# A nanobody against a hydrophobin from Sordariales

A phenylalanine lies on one strand of this target, a fungal hydrophobin from Sordariales, sharing its surface with aliphatic side chains and an adjacent aspartate and glutamate. The binder is a nanobody with three binding loops, CDR1 to CDR3. Every structure and outcome here comes from computational prediction, and no binding has been measured.

Target sequence: MQVTTFAILTAALAGNALAIGDCVPGRFYCGFTFLDSQTNIARWRPILEGALDAAHPPVSHSLISDVLYICQTPTSVIVDEACPLFDNKRCQPKESTLCGGPNGVNACCAK

Starting nanobody: QVQLQESGGGLVQAGGSLRLSCAASGSTFSIRLIGWYRQAPGKQRELLASITKDGIPIYADSVKDRFTISRDNAKNTVYLQINSLKPEDTAVYYCNSILSRGSPNGDEYWGQGTQVTVSS

This is the structural model for those sequences.
């Protein structure tokens, strides 16, 4: 007595529980972290440009990768600081020893 | 240095409300973000809401219809209004701050926490 049921193997991605490139609200990110592939550039560049335009004062799009952003929703950000415009800082990834080191959760502006 | 002191916790009936306060002192000029977290026994600490120095709120999806974060810059105090409380909201509530300086030891500061207990 054995019932063999063929499960339909769906190769479709089950809508990823973690969408690639989504940000975590409340975390800090450098622009280059969002712009790490052609897919993420297509998704994120317009979002980052909108945030740069909404900043006070507005920030040049030429700085897009070197700006520190705060994640507001998984698909939106606000500008925290345009790192090069003050003290010639650069945006540093969360793993940088200038920020949180190997276990860090937030990017930062630092020299 | 930054010091954070939470207050406003306590025992409340389900369906009730509380307003938590996070008073910041010390070198508060450099604070970029103040956030509220909670931790129930045996669970991971979870982010609830944050507010930027310019007053822009950021909410976790799980609480955005019941919780409201605000700040009073003159008092260096951030508030979390928590409404329609459920027994599942029982936890220690912490505030934290993130400063603008990059530091190898981190620029993150935590308060000691305030207990919220919701009875049925």
């Amino acid at each position: 007595m054995q019932v063999t049921t063929f499960a339909i193997l769906t190769a479709a991605l089950a809508g990823n529980a973690l969408a690639i490139g989504d940000c975590v609200p409340g975390r800090f990110y450098c622009g280059f972290t969002f712009l790490d592939s052609q897919t993420n550039i297509a998704r994120w560049r317009p979002i980052l440009e909108g945030a740069l335009d909404a900043a006070h004062p507005p920030v040049s799009h030429s700085l897009i990768s070197d700006v520190l952003y705060i994640c507001q929703t998984p698909t939106s950000v606000i500008v925290d600081e345009a790192c090069p415009l003050f003290d010639n800082k650069r945006c540093q990834p969360k793993e940088s020893t200038l920020c949180g080191g190997p276990n860090g959760v937030n990017a930062c502006c630092a020299k | 240095q930054v010091q954070l002191q939470e207050s406003g916790g306590g025992l409340v009936q389900a369906g009730g409300s509380l307003r938590l306060s996070c008073a910041a002192s010390g070198s508060t000029f450099s604070i970029r973000l103040i956030g509220w977290y909670r931790q129930a026994p045996g669970k991971q600490r979870e982010l609830l809401a944050s507010i930027t120095k310019d007053g822009i709120p950021i909410y976790a999806d799980s609480v955005k219809d019941r919780f409201t974060i605000s700040r009073d810059n003159a008092k260096n105090t951030v508030y979390l209004q928590i409404n329609s409380l459920k027994p599942e909201d029982t936890a220690v509530y912490y505030c934290n701050s993130i400063l603008s300086r990059g530091s190898p030891n981190g620029d993150e500061y935590w308060g000691q926490g305030t207990q919220v207990t919701v009875s049925s």

Numbering runs sequentially along each chain, without an antibody numbering scheme. At the start, the binder's Leu33 and Ile98 rest against that phenylalanine, the target's Phe28. Binder Arg32 forms salt bridges with target Asp80 and Glu81, while binder Ile56 and Ile58 cover target Ile78, Pro25, Gly26 and Gln72. Every substitution is made in the binder, and each trial builds on and is compared with the best design so far.

## Trial 1: threonine 52 to valine, glycine 102 to proline

Together, these substitutions are expected to weaken binding greatly. Thr52 in CDR2 only grazes the target's Ile70 and Ile78, and Gly102 in CDR3 grazes its Leu98, Cys108 and Cys109. The variant cannot be placed reliably on the target. Proline may restrict a loop that needs glycine's freedom, but the two effects cannot be separated.

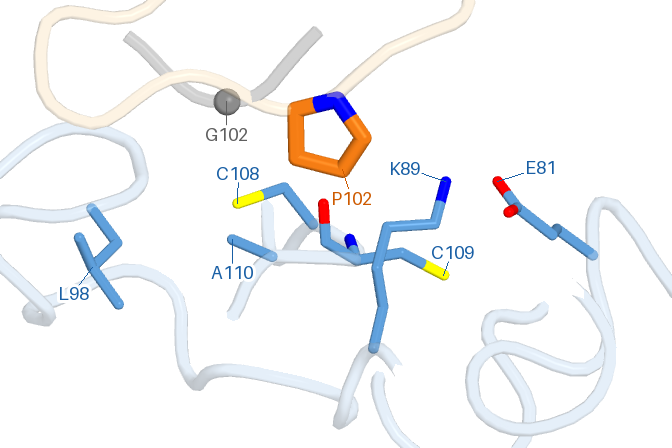
Glycine 102 to proline, overlaid on the earlier pose near target Leu98, Cys108 and Cys109, with the old side chain gray, the new one orange and target residues blue. Only one of the repeated predictions is pictured each time, with dashes for its possible hydrogen bonds; the text follows the consensus of the predictions, so the two can differ.

## Trial 2: glycine 106 to leucine

With this substitution, the modelled binder may well hold the target more avidly. Gly106 in CDR3 just brushes target Cys99, whereas leucine reaches target Phe28, plausibly burying more nonpolar surface. The pose also shifts: binder Leu47 meets target Pro25, binder Lys53 pairs with target Asp80, and binder Pro104 meets target Ala110. Leu106 is carried forward.

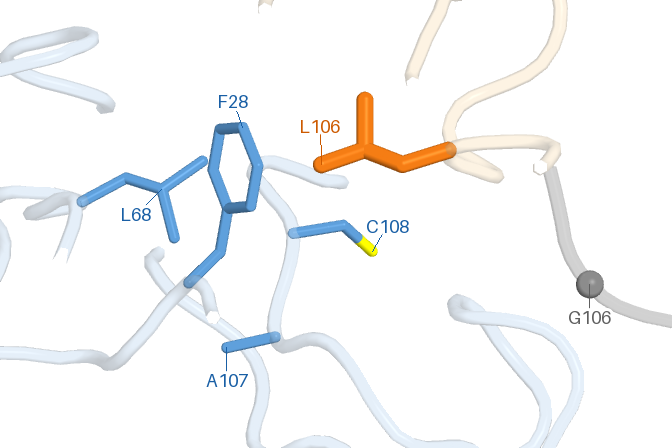
Glycine 106 to leucine near target Phe28, Leu68 and Cys108, with the old binder overlaid on the new pose.

## Trial 3: arginine 32 to tyrosine

This CDR1 substitution sharply weakens predicted binding. Arg32 lies against the target's Phe28 and bridges its Asp80 and Glu81; with tyrosine, no dependable complex emerges. An uncharged ring cannot make salt bridges, which probably explains the loss.

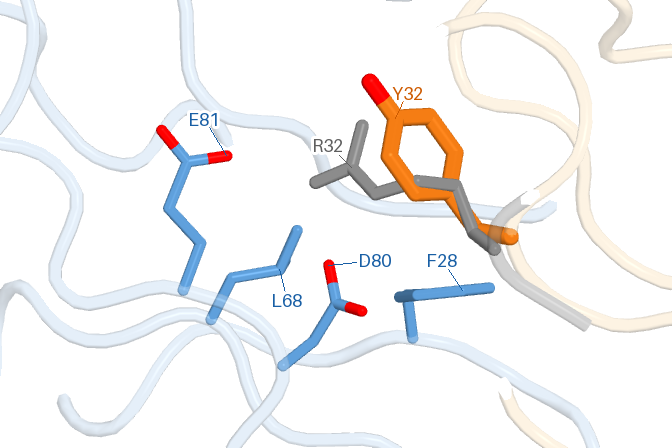
Arginine 32 to tyrosine beside target Phe28, Asp80 and Glu81.

## Trial 4: proline 57 to glycine, isoleucine 98 to threonine

Predicted affinity after this pair is much reduced. The backbone of Pro57 in CDR2 hydrogen-bonds to target Gln72, and Ile98 in CDR3 leans on target Phe28. The variant's placement is uncertain. Glycine could loosen its loop, and threonine offers the ring less hydrocarbon; either might be responsible.

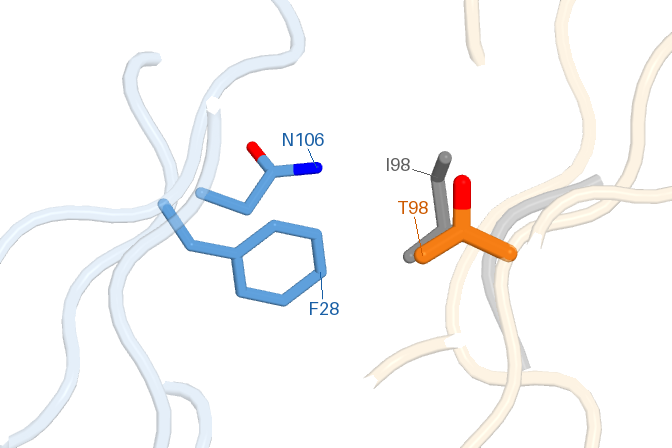
Isoleucine 98 to threonine near target Phe28 and Asn106.

## Trial 5: tyrosine 59 to methionine, asparagine 105 to glycine

The computed verdict on this pair is strongly favorable. Position 59 in CDR2 makes no lasting target contact before or after. Asn105 in CDR3 sits against target Cys99 and hydrogen-bonds to the backbone of target Gly100, whereas glycine only skims the target's Leu98 and Cys108. Binder Pro104 also leaves target Ala110. These losses do not explain the gain, and neither substitution can be credited alone. Both are carried forward.

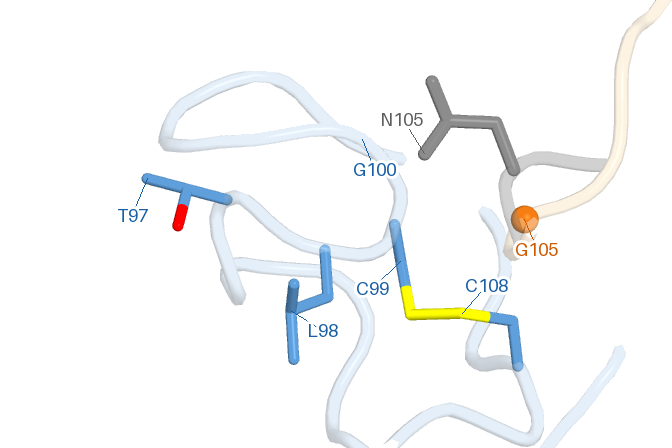
Asparagine 105 to glycine near target Leu98, Cys99, Gly100 and Cys108.

## Trial 6: arginine 32 to phenylalanine, isoleucine 56 to tyrosine

Consider these two aromatic substitutions, which greatly worsen modelled binding. Arg32's salt bridges become impossible, and Ile56 in CDR2, which rests on target Ile78, gives way to a larger ring. No convincing arrangement is found. Losing the arginine could suffice, as trial 3 suggests, so Tyr56 cannot be judged separately.

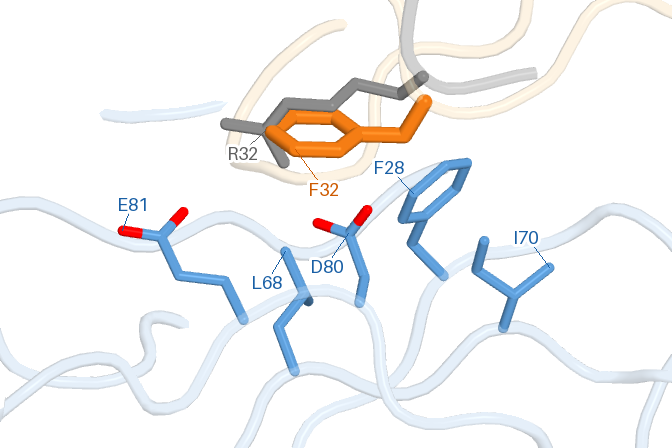
Arginine 32 to phenylalanine, overlaid on the earlier pose near target Phe28, Asp80 and Glu81.

## Trial 7: arginine 32 to glutamate, isoleucine 98 to threonine

This combination is expected to weaken binding severely. Glutamate replaces the positive partner of target Asp80 and Glu81 with a like charge, while threonine puts a hydroxyl where Ile98 meets target Phe28. Both look chemically mismatched, but the complex is too uncertain to show which matters more.

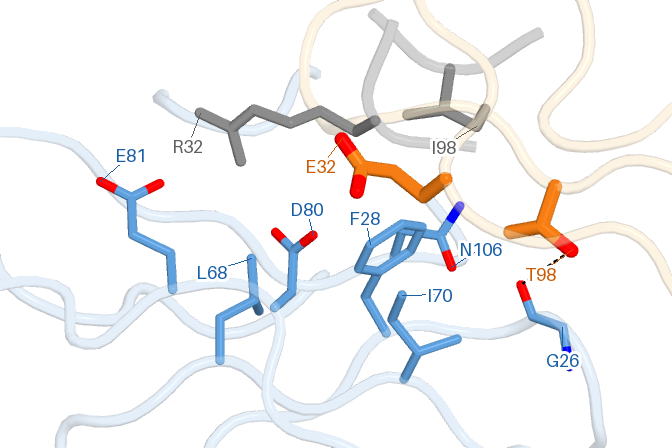
Arginine 32 to glutamate and isoleucine 98 to threonine, with target Phe28, Asp80 and Glu81.

## Trial 8: lysine 53 to glutamate

With glutamate here, the binder is predicted to bind far less avidly. Lys53 in CDR2 holds target Asp80 through both a salt bridge and a hydrogen bond to its backbone. The variant finds no trustworthy position, probably because that attachment is removed, with repulsion perhaps adding to the cost.

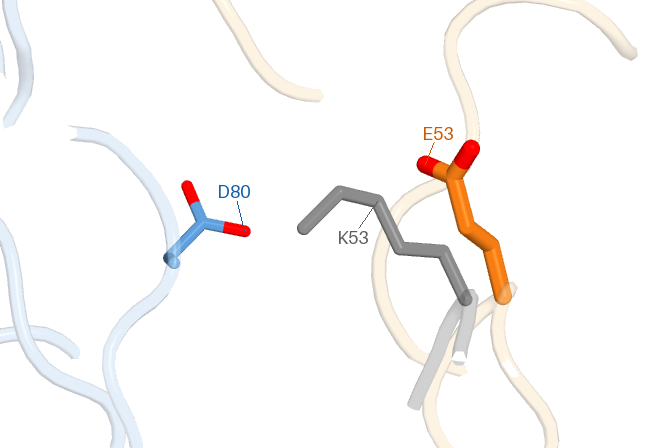
Lysine 53 to glutamate, overlaid on the earlier pose beside target Asp80.

## Trial 9: lysine 53 to serine

This substitution markedly weakens computed binding. Short, neutral serine keeps neither of lysine's bonds to target Asp80. The pose moves, and binder Arg32, Pro57 and Leu106 lose their links to target Glu81, Gln72 and Phe28, respectively. Lysine therefore seems to help position the whole interface.

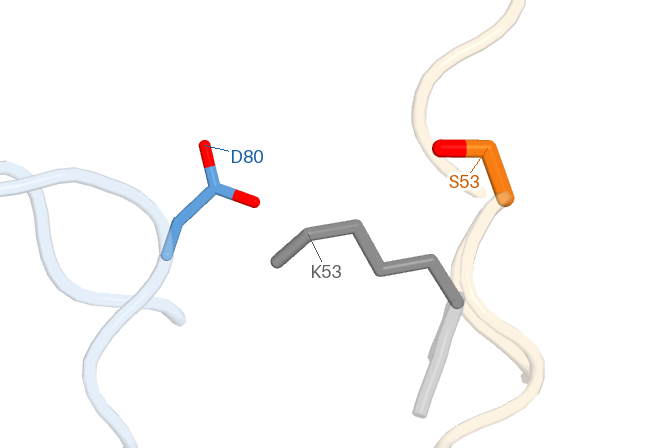
Lysine 53 to serine near target Asp80.

## Trial 10: isoleucine 98 to arginine

Modelled affinity after this substitution is greatly reduced. Isoleucine gives target Phe28 a compact nonpolar neighbor, whereas arginine leaves the complex poorly defined. A long, charged side chain probably fits badly in this spot.

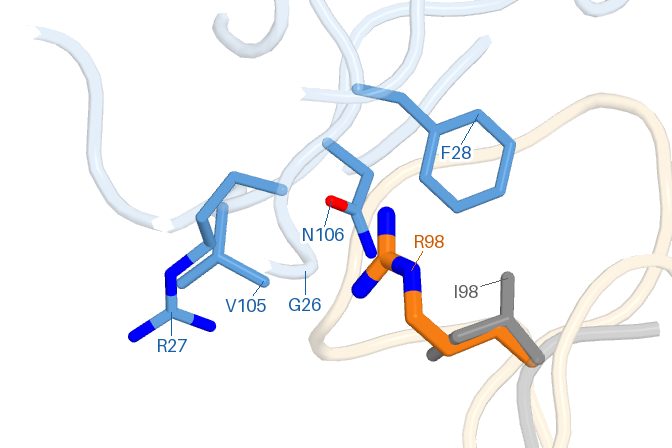
Isoleucine 98 to arginine, overlaid on the earlier pose near target Gly26, Arg27 and Phe28.

## Trial 11: lysine 53 to arginine

The prediction for this substitution is unfavorable, though less so than for glutamate or serine. Arginine keeps the positive charge, yet loses both bonds to target Asp80 and makes no persistent contact. Lysine's particular reach and small charged tip appear to matter too.

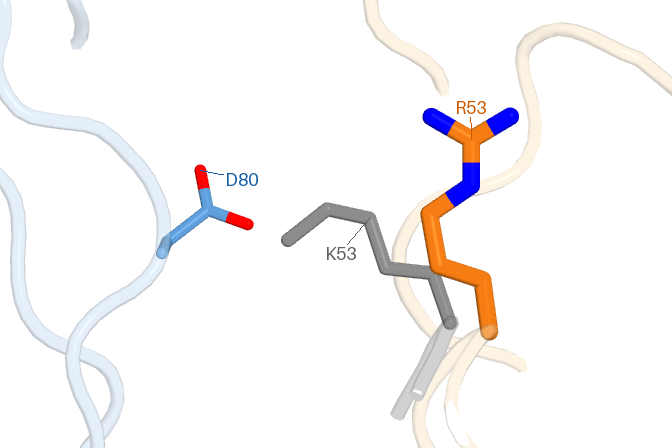
Lysine 53 to arginine near target Asp80.

## Trial 12: leucine 33 to alanine

Consider this CDR1 substitution, which worsens predicted binding substantially. Leu33 covers the target's Gly26 and Phe28, and with alanine the binder cannot be docked with any assurance. A lone methyl group probably leaves too much of that surface uncovered.

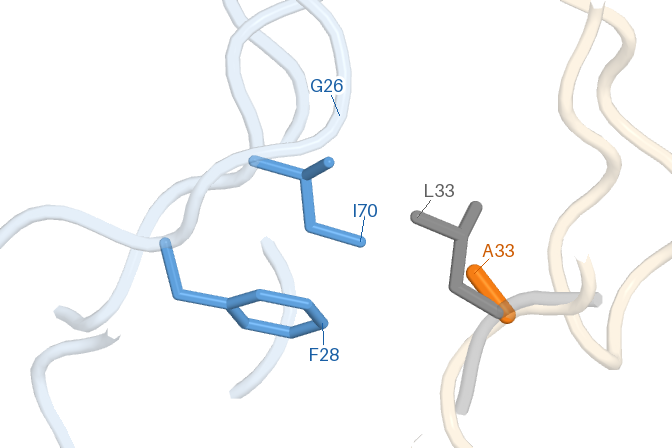
Leucine 33 to alanine, overlaid on the earlier pose near target Gly26, Phe28 and Ile70.

## Trial 13: threonine 52 to tryptophan, isoleucine 56 to asparagine

These substitutions are expected to weaken binding considerably. Thr52 now nestles against target Ile70, and Ile56 against target Ile78. The variant has no well-supported binding mode. Tryptophan may crowd the first contact and polar asparagine may suit the second poorly, but neither is tested alone.

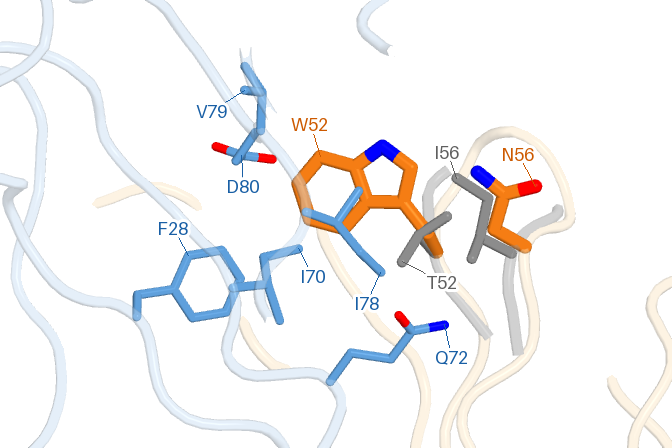
Threonine 52 to tryptophan and isoleucine 56 to asparagine, overlaid on the earlier pose near target Ile70 and Ile78.

## Trial 14: proline 57 to threonine

With threonine here, the modelled binder may well bind much less avidly. The backbone hydrogen bond to target Gln72 survives, and binder Pro104 gains contact with target Leu98, but binder Lys53 loses its hydrogen bond to the backbone of target Asp80. Proline's rigidity may hold CDR2 in a shape that serves the lysine.

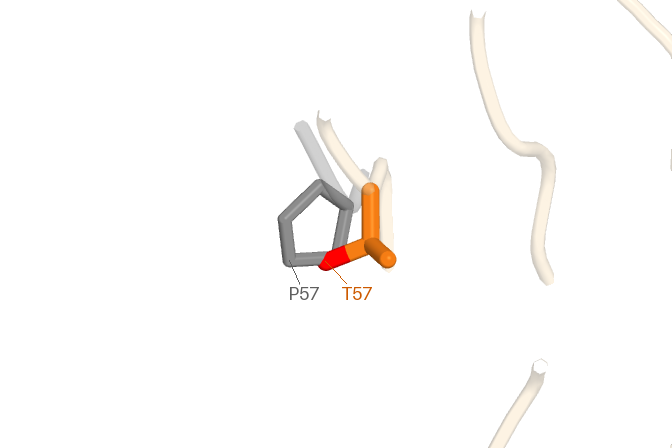
Proline 57 to threonine, with no target residue close enough to be drawn.

## Trial 15: isoleucine 31 to arginine

This CDR1 substitution strengthens predicted binding. Neither residue touches the target consistently, so the effect seems indirect. In a shifted pose, binder Lys53 adds a salt bridge to target Glu81, and binder Ile58 settles against target Pro25 and Gly26. Binder Arg32 gives up target Phe28 and both salt bridges, so those contacts are dispensable in this arrangement. Arg31 is carried forward.

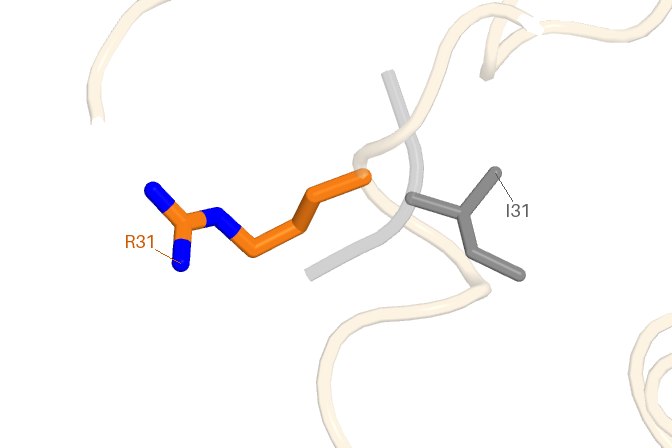
Isoleucine 31 to arginine, with no target residue close enough to be drawn.

## Trial 16: glycine 105 to tyrosine

Computed affinity after this substitution is sharply reduced. Gly105 lightly brushes the target's Leu98 and Cys108 to Ala110. Tyrosine presses against target Leu98, while binder Pro104 loses its own contact there. The ring may displace its neighbor in a turn that prefers a small, flexible residue.

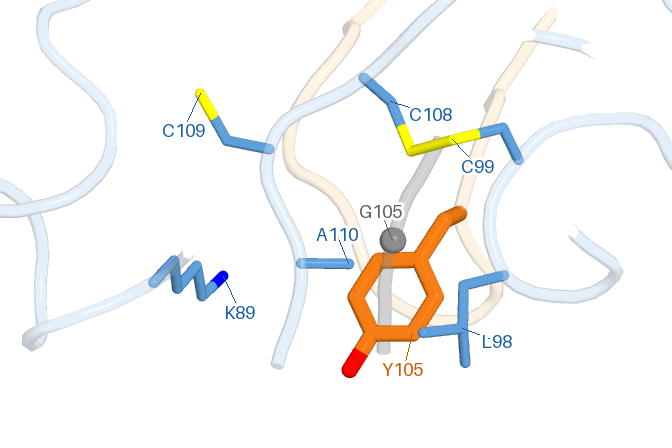
Glycine 105 to tyrosine near target Leu98, Cys108, Cys109 and Ala110.

## Trial 17: proline 57 to leucine, serine 100 to tryptophan

The predicted effect of this pair is strongly unfavorable. Pro57 now only grazes target Gln72. Ser100 in CDR3 touches target Phe28, hydrogen-bonds to target Asp80 and makes a backbone-to-backbone bond with target Cys109. No credible complex results. Tryptophan may be too large for that niche, although replacing Pro57 is already costly by itself in trial 14.

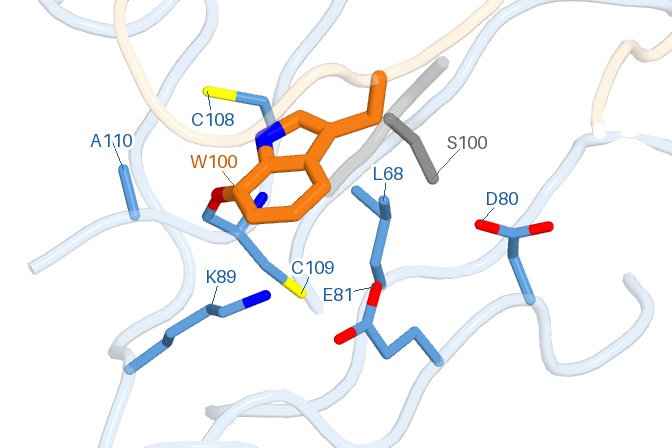
Serine 100 to tryptophan near target Asp80, Glu81 and Cys109.

## Trial 18: arginine 101 to leucine

Consider this CDR3 substitution, which worsens modelled binding. Like arginine, leucine lies against the target's Glu81, Phe86, Lys89 and Cys109, but it cannot form the salt bridge to Glu81. Binder Thr52 also loses target Ile70. The charge apparently contributes something that packing alone does not.

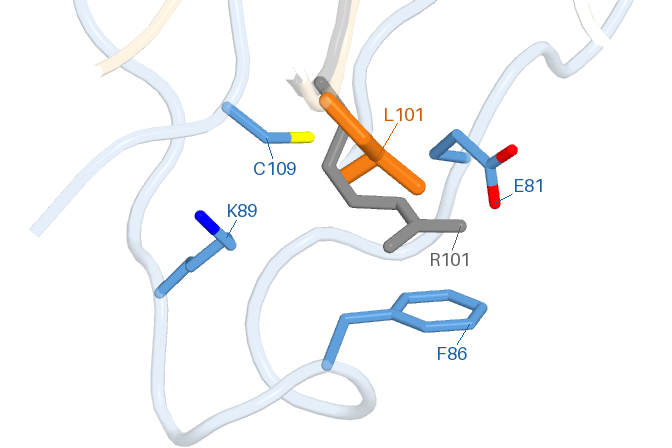
Arginine 101 to leucine among target Glu81, Phe86, Lys89 and Cys109.

## Trial 19: isoleucine 56 to tryptophan, isoleucine 58 to tryptophan

The two tryptophans are expected to weaken binding greatly. In CDR2, Ile56 sits on target Ile78, and Ile58 fits against target Pro25, Gly26, Ile70 and Gln72. The variant cannot be positioned reliably. One or both rings may be too bulky for a surface the isoleucines already cover.

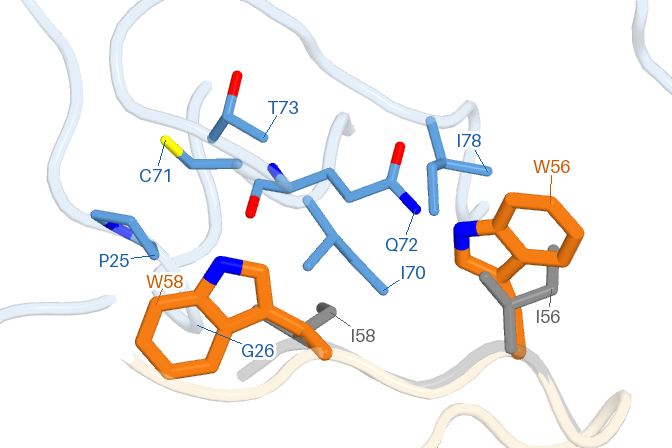
Isoleucine 56 to tryptophan and isoleucine 58 to tryptophan, overlaid on the earlier pose near target Pro25, Ile70, Gln72 and Ile78.

## The final design

The best design overall comes from trial 15 and carries Arg31, Met59, Gly105 and Leu106. It is predicted to bind far better than the starting nanobody, with a confidently modelled interface.

Final sequence: QVQLQESGGGLVQAGGSLRLSCAASGSTFSRRLIGWYRQAPGKQRELLASITKDGIPIMADSVKDRFTISRDNAKNTVYLQINSLKPEDTAVYYCNSILSRGSPGLDEYWGQGTQVTVSS

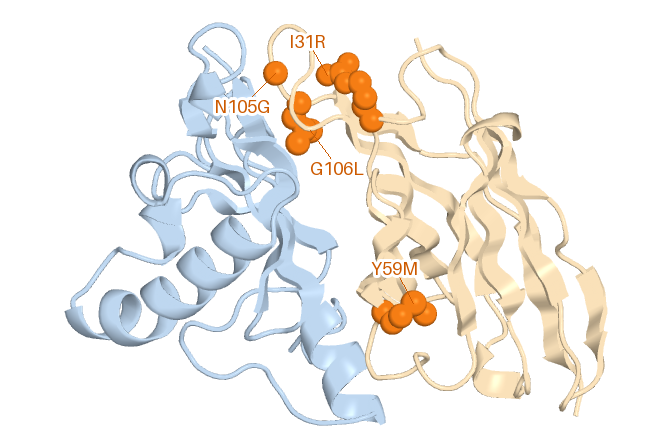
The whole final complex, with the target pale blue, the binder pale orange and side chains that differ from the start as orange spheres.

## What this target wants from a binder

The predictions favor medium-sized aliphatic side chains on the nonpolar surface. Binder Leu33 and Ile98 cover target Phe28, and both resist replacement in single substitutions. Binder Thr52, Ile56 and Ile58 cover the patch around target Ile70, Ile78 and Pro25, though they are only ever changed in pairs. Binder Leu106 ends up against target Cys99, Asn106 and Cys108, with a backbone bond to target Leu98.

At the target's Asp80 and Glu81, the predictions favor well-placed positive charges: specifically lysine at binder position 53, and arginine at 101. Binder Ser100 adds hydrogen bonds to target Asp80 and Cys109. Arg32 appears important in the earlier poses, but loses its salt bridges once Arg31 is present. Pro57 and Gly105 seem to help through loop shape.

The modelled outcomes argue against removing or reversing those charges, shrinking or charging the side chains around target Phe28, and adding bulky rings to these closely fitted loops.